The starting design is a nanobody modelled against a helical stretch of rodent Unc-45 myosin chaperone A. All structures and outcomes here come from prediction, not measurement, and may not reflect real binding.

Target sequence: MTASSAEQLRKEGNELFKCGDYEGALTAYTQALDLGATPQDRAVLHRNRAACHLKLEEYEKAETEASKAVLTLETGVPSPTSV

Starting nanobody: QVQLQESGGGLVQAGGSLRLSCAASGGIALIFRMAWFRQAPGKAREFAAGIRWGDGGTDYEDSVKGRFTISRDNAKNTMYLQMNSLKPEDTAVYYCAAEVFVGDGDKPDPDDFLYWGKGTQVTVSS

Numbering runs sequentially along each chain, without an antibody scheme. The nanobody's CDR3 loop lays Val100, Phe101, Val102, Leu114 and Tyr115 against the target's helices, while its aspartates pair with target Arg10 and Lys18. CDR1 sits by target Arg47 and Ala66, and framework Gln1 reaches target Tyr59 and Glu63.

Each variant changes the nanobody and is compared with the reference, the best design so far.

## L114A

Q: Leu114 in CDR3 packs against target Ala51 and Leu54. Would L114A strengthen the grip?

A: Yes, predicted binding is much stronger, and this becomes the reference. Ala114 only grazes target Leu54, and binder Phe101 loses contact with target Lys18. In CDR1, however, Ala29 gains packing on target Ala66 and Ile31 a backbone hydrogen bond to target Arg47. Removing bulk may let the nanobody settle more comfortably.

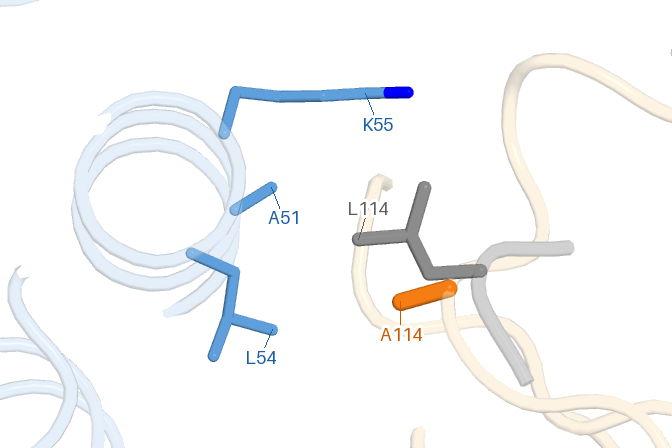
L114A near target Ala51, Leu54 and Lys55, with the old side chain gray, the new one orange and target residues blue. In every panel, a dashed line is a polar contact in that particular model; only those that persist from model to model count as bonds in the text.

## Y115V

Q: Neighbouring Tyr115 also rests on target Leu54. In what direction, if any, would Y115V move binding?

A: Sharply downward, in the prediction. The model finds no reliable bound arrangement. Valine is probably too short to cover the leucine as an aromatic ring does.

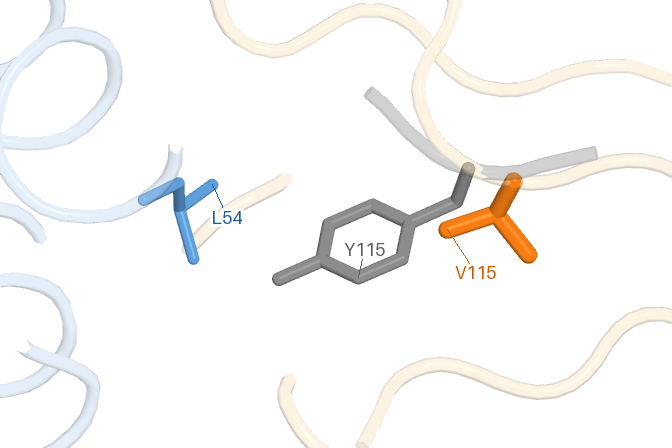
Y115V beside target Leu54.

## F101L

Q: Phe101 in CDR3 touches target Asn14, Phe17, Asn48 and Ala51. How does F101L compare with the reference?

A: It probably underperforms by a wide margin, and its placement becomes uncertain. Leucine is still hydrophobic, so the site likely depends on the phenyl ring's particular size and flat shape.

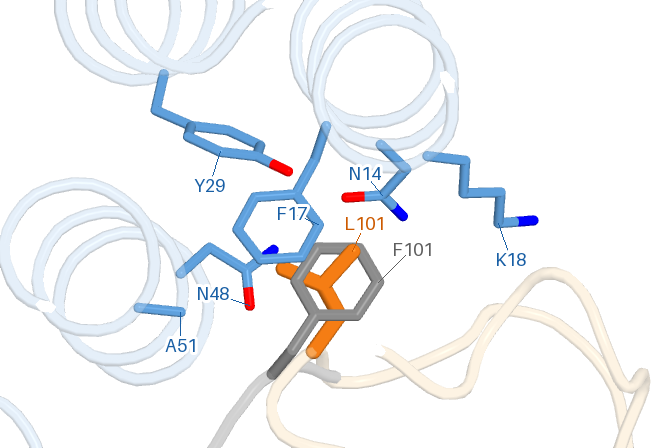
F101L among target Asn14, Phe17, Asn48 and Ala51.

## V102L

Q: Val102 packs on target Val44 and Arg47, and its backbone hydrogen-bonds to target Asn14 and Asn48. Does V102L enhance binding?

A: No, predicted binding falls greatly, with no convincing complex. Valine's compact, branched shape may be what lets it pack while keeping the backbone within hydrogen-bonding reach.

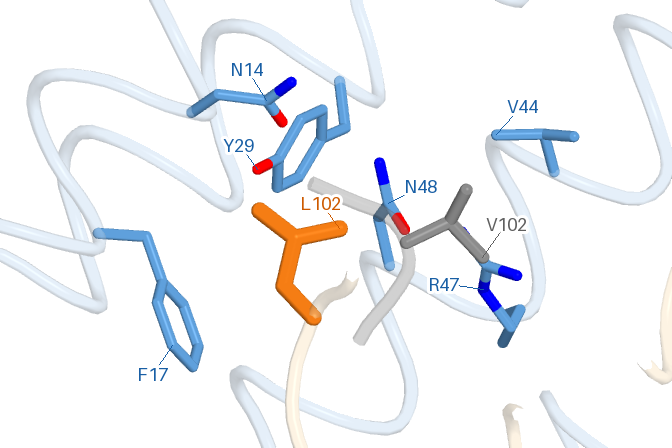
V102L near target Asn14, Val44, Arg47 and Asn48.

## F101Y/V102S/D104Y

Q: Alongside the packing of Phe101 and Val102, Asp104 forms a salt bridge with target Arg10 and a hydrogen bond with target Asn14. What is the outcome of F101Y/V102S/D104Y?

A: A large predicted reduction, without a dependable pose. Two hydrophobic side chains gain hydroxyls and a charge disappears, but the blame cannot be assigned to any one change.

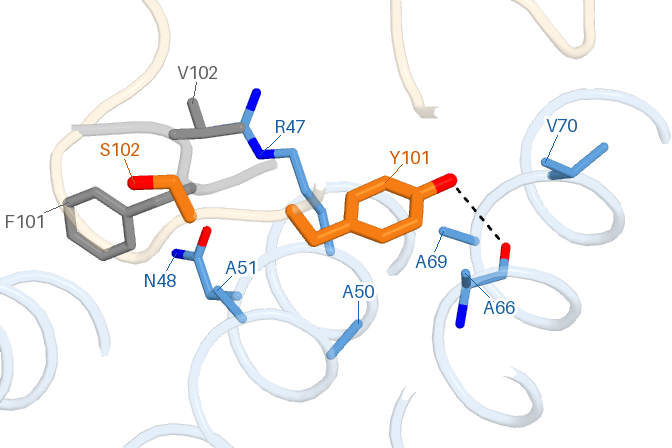
F101Y/V102S with target Arg47, Asn48, Ala51 and Ala66.

## D112V

Q: Asp112 in CDR3 forms a salt bridge with target Lys18. Is binding preserved, improved or reduced after D112V?

A: Reduced, the model suggests. Val112 packs on target Phe17, while binder Asp106 and Phe101 pick up contacts with Lys18. Packing is lost on target Ala66, Arg47 and Ala51, so the original charge pair may help position the wider interface.

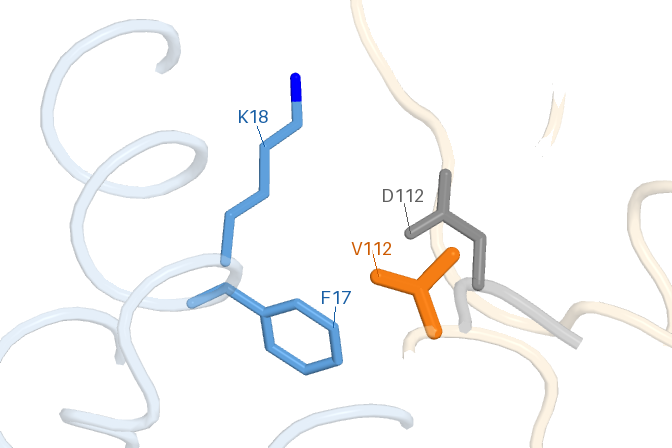
D112V beside target Phe17 and Lys18.

## D111W

Q: Asp111 in CDR3 has no lasting contact with the target. Would D111W tighten the grip?

A: No, the grip is expected to weaken. Trp111 packs on target Phe17 and makes a backbone hydrogen bond to target Lys55, but binder Ala29 leaves target Ala66. The contacts alone do not clearly explain the drop.

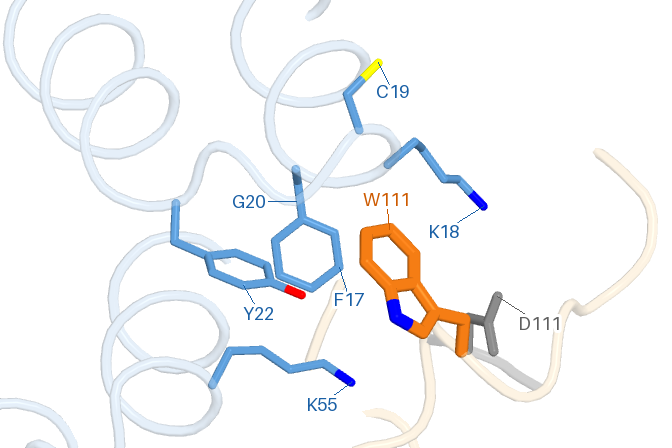
D111W near target Phe17, Lys18 and Lys55.

## L30P

Q: Leu30 in CDR1 packs on target Ala62, Glu63 and Ala66, with a backbone hydrogen bond to target Arg47. Which way would L30P move binding?

A: Downward, as modelled. Pro30 keeps that bond and packs on target Arg47, Ala66 and Ala69, and CDR3 gains contacts. However, binder Ala29 and Ile31 lose their backbone bonds to Arg47, and Ala29 comes off Ala66. Proline's rigid ring probably reshapes the loop unfavorably.

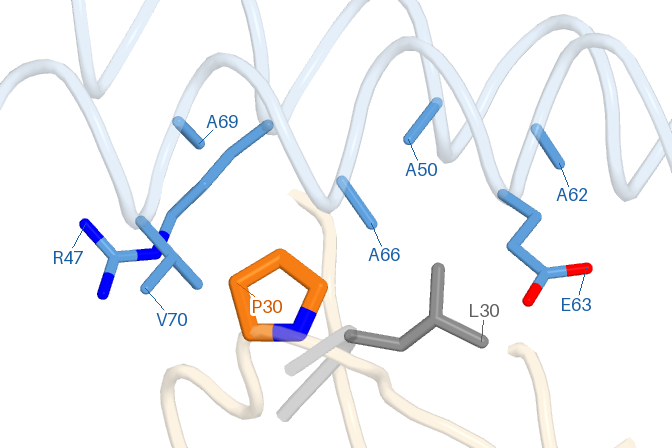
L30P among target Arg47, Ala62, Glu63, Ala66 and Ala69.

## F101W/G103D/D104E

Q: Gly103 just brushes target Asn14, between the well-packed Phe101 and the Arg10 partner Asp104. How does F101W/G103D/D104E compare with the reference?

A: It probably does far worse, and the model cannot place it confidently. All three residues grow, which may crowd the loop, though this variant cannot separate their effects.

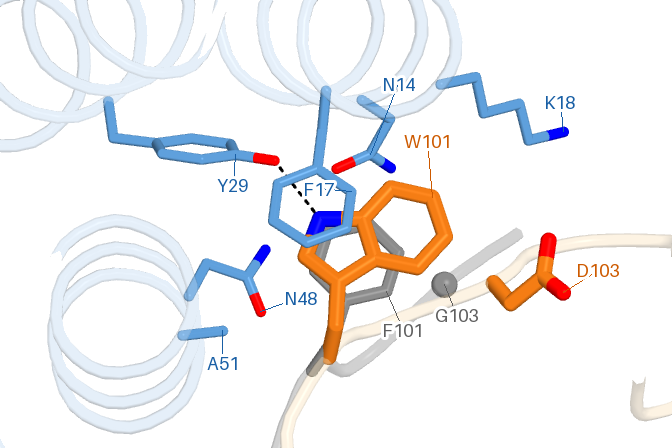
F101W/G103D near target Asn14, Phe17, Asn48 and Ala51.

## D104I

Q: Asp104 engages target Arg10 and Asn14. Does D104I enhance binding?

A: No, computed binding drops steeply, and no clear pose emerges. Isoleucine's side chain offers neither charge nor hydrogen bonding, a likely mismatch for this polar patch.

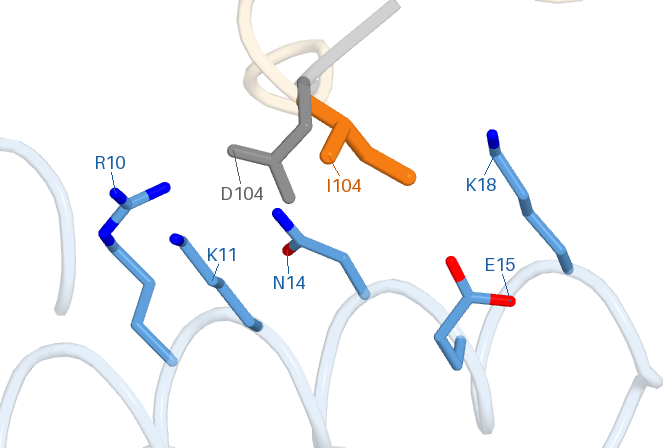
D104I near target Arg10, Lys11 and Asn14.

## D104E

Q: What is the outcome of D104E, which lengthens the acid paired with target Arg10 and Asn14 by one carbon?

A: A large predicted reduction. Glu104 keeps the hydrogen bond to Asn14 and packs on target Lys11, but the Arg10 salt bridge is gone. Reach appears to matter as well as charge.

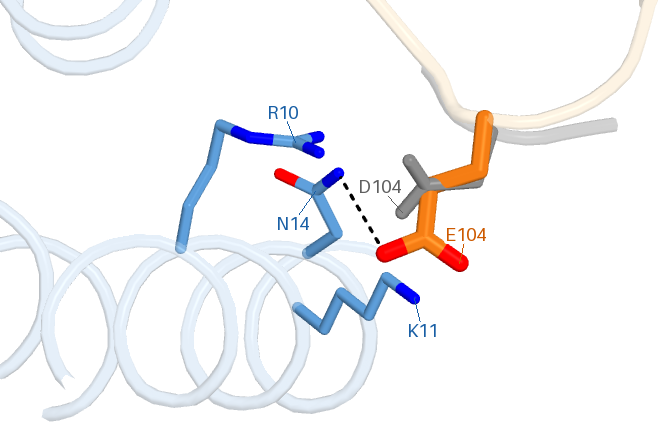
D104E beside target Arg10, Lys11 and Asn14.

## F101V

Q: Phe101 spans target Asn14, Phe17, Asn48 and Ala51. Is binding preserved, improved or reduced after F101V?

A: Greatly reduced in the prediction, with no trustworthy placement. Like leucine, valine probably cannot reproduce the ring's fit.

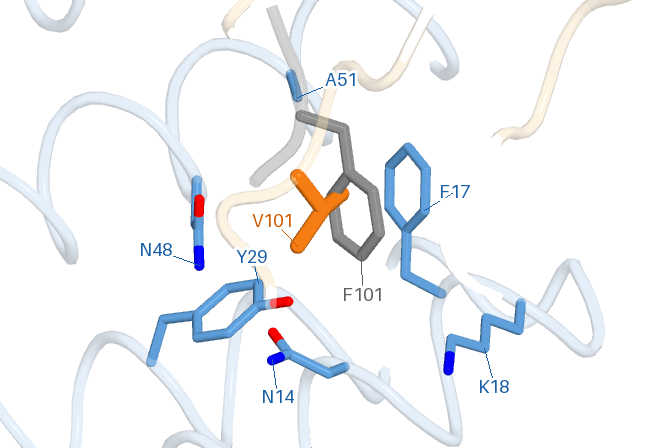
F101V among target Asn14, Phe17, Asn48 and Ala51.

## D109I/D111L/D112S

Q: Asp109 and Asp112 both pair with target Lys18, while Asp111 has no steady partner. Would D109I/D111L/D112S strengthen the grip?

A: No, the predicted grip is far weaker, and the complex is poorly defined. Removing both salt bridges is a plausible cause, although the three changes are not separated here.

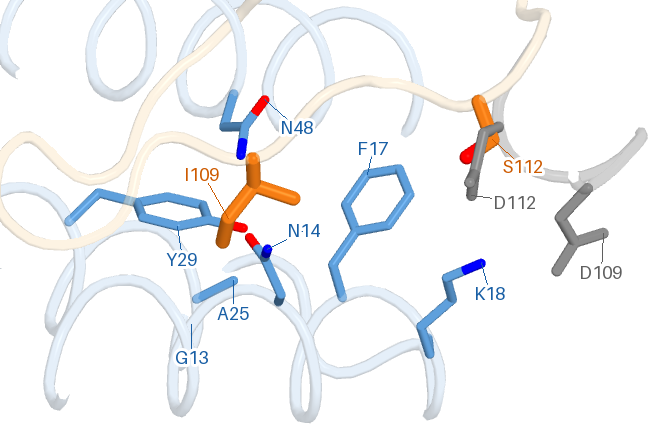
D109I/D112S laid onto the earlier design's pose, near target Phe17 and Lys18.

## V100A

Q: Val100 in CDR3 packs on target Ala50, Ala51 and Leu54. In what direction would V100A move binding?

A: Steeply downward, according to the model, which settles on no firm pose. The target's small alanines probably need a larger partner to fill the space above them.

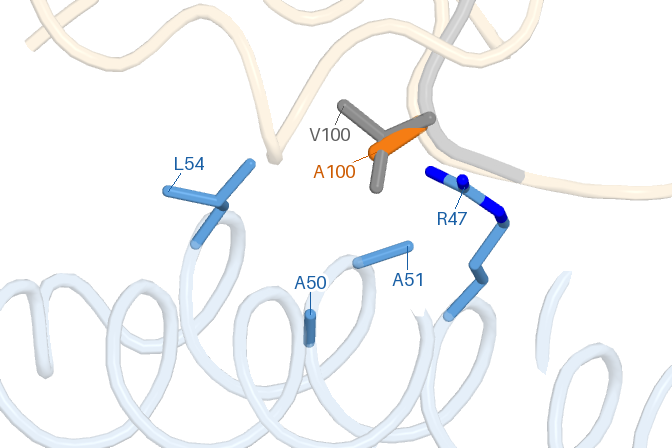
V100A facing target Ala50, Ala51 and Leu54.

## D104M

Q: How does D104M, replacing the acid that meets target Arg10 and Asn14, compare with the reference?

A: It probably falls far short, and its position on the target is unresolved. Methionine is flexible but uncharged, which again suggests that this site needs a short acid.

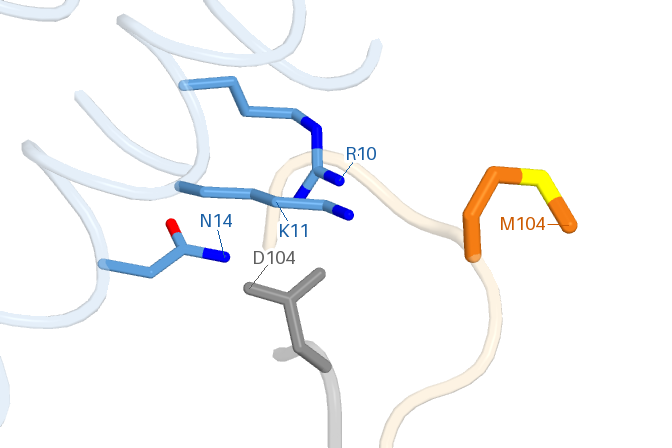
D104M laid onto the earlier design's pose, near target Arg10, Lys11 and Asn14.

## F32Y

Q: Phe32 in CDR1 packs against target Arg47. Does F32Y enhance binding?

A: Yes, predicted binding improves greatly, and this variant, which retains L114A, becomes the reference. Tyr32 still packs on Arg47, while binder Leu30 and Ile31 lose their backbone bonds to it. A more polar ring may suit the charged neighbour, but the contacts do not explain the gain.

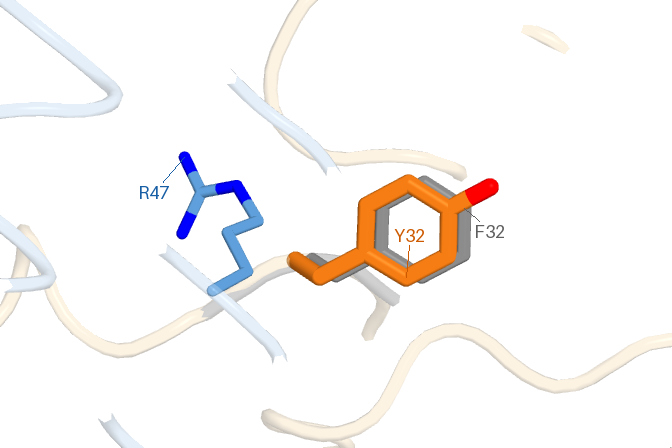
F32Y against target Arg47.

## A29D/G57S/E99Q

Q: Ala29 in CDR1 packs on target Ala66 and hydrogen-bonds through its backbone to target Arg47. Gly57 in CDR2 and Glu99 in CDR3 make no sustained target contact. What is the outcome of A29D/G57S/E99Q?

A: A predicted improvement, and all three changes are kept. Asp29 retains the old contacts, adds packing on target Ser67 and Val70, and hydrogen-bonds to Ser67. Ser57 and Gln99 still have no steady target partner, and binder Val100 loses contact with target Ala50. Asp29 is a plausible contributor, but no variant isolates it.

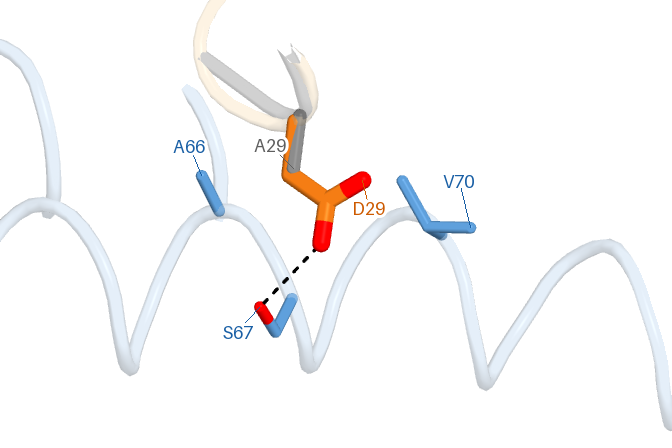
A29D beside target Ala66, Ser67 and Val70.

## What the target wants

The best design carries A29D/F32Y/G57S/E99Q/L114A. It has a confidently modelled interface and is predicted to bind far better than the start.

Final nanobody: QVQLQESGGGLVQAGGSLRLSCAASGGIDLIYRMAWFRQAPGKAREFAAGIRWGDGSTDYEDSVKGRFTISRDNAKNTMYLQMNSLKPEDTAVYYCAAQVFVGDGDKPDPDDFAYWGKGTQVTVSS

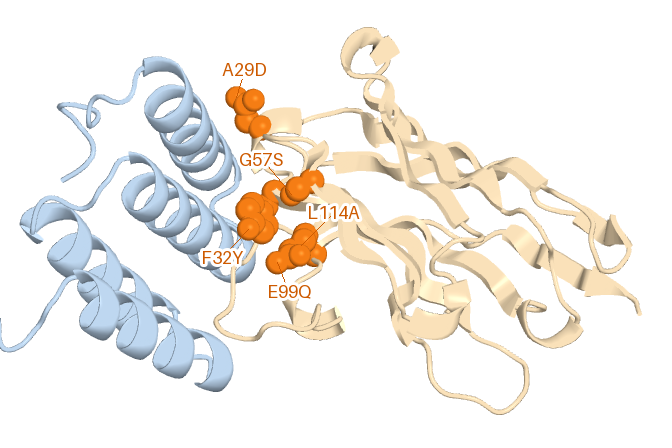
The final complex, with the target pale blue, the binder pale orange and side chains that differ from the start shown as orange spheres.

The predictions favor a closely fitted CDR3 core: Val100 over target Ala51 and Leu54, Phe101 against target Phe17 and its neighbours, and Val102 by target Val44 and Arg47. They also favor Tyr115 on target Leu54, with a small alanine next door at binder position 114.

Around that core, the model prefers aspartate specifically at binder position 104, facing target Arg10 and Asn14. It also supports keeping Asp112 and, less certainly, Asp109 by target Lys18. In CDR1 it favors Tyr32 on target Arg47 and Leu30 along the helix bearing target Ala66. Asp29 near target Ser67 is promising, though tested only with other changes.

The predictions argue against resizing the core side chains, trading the salt bridges for hydrophobic residues, and putting proline at binder position 30 or tryptophan at 111.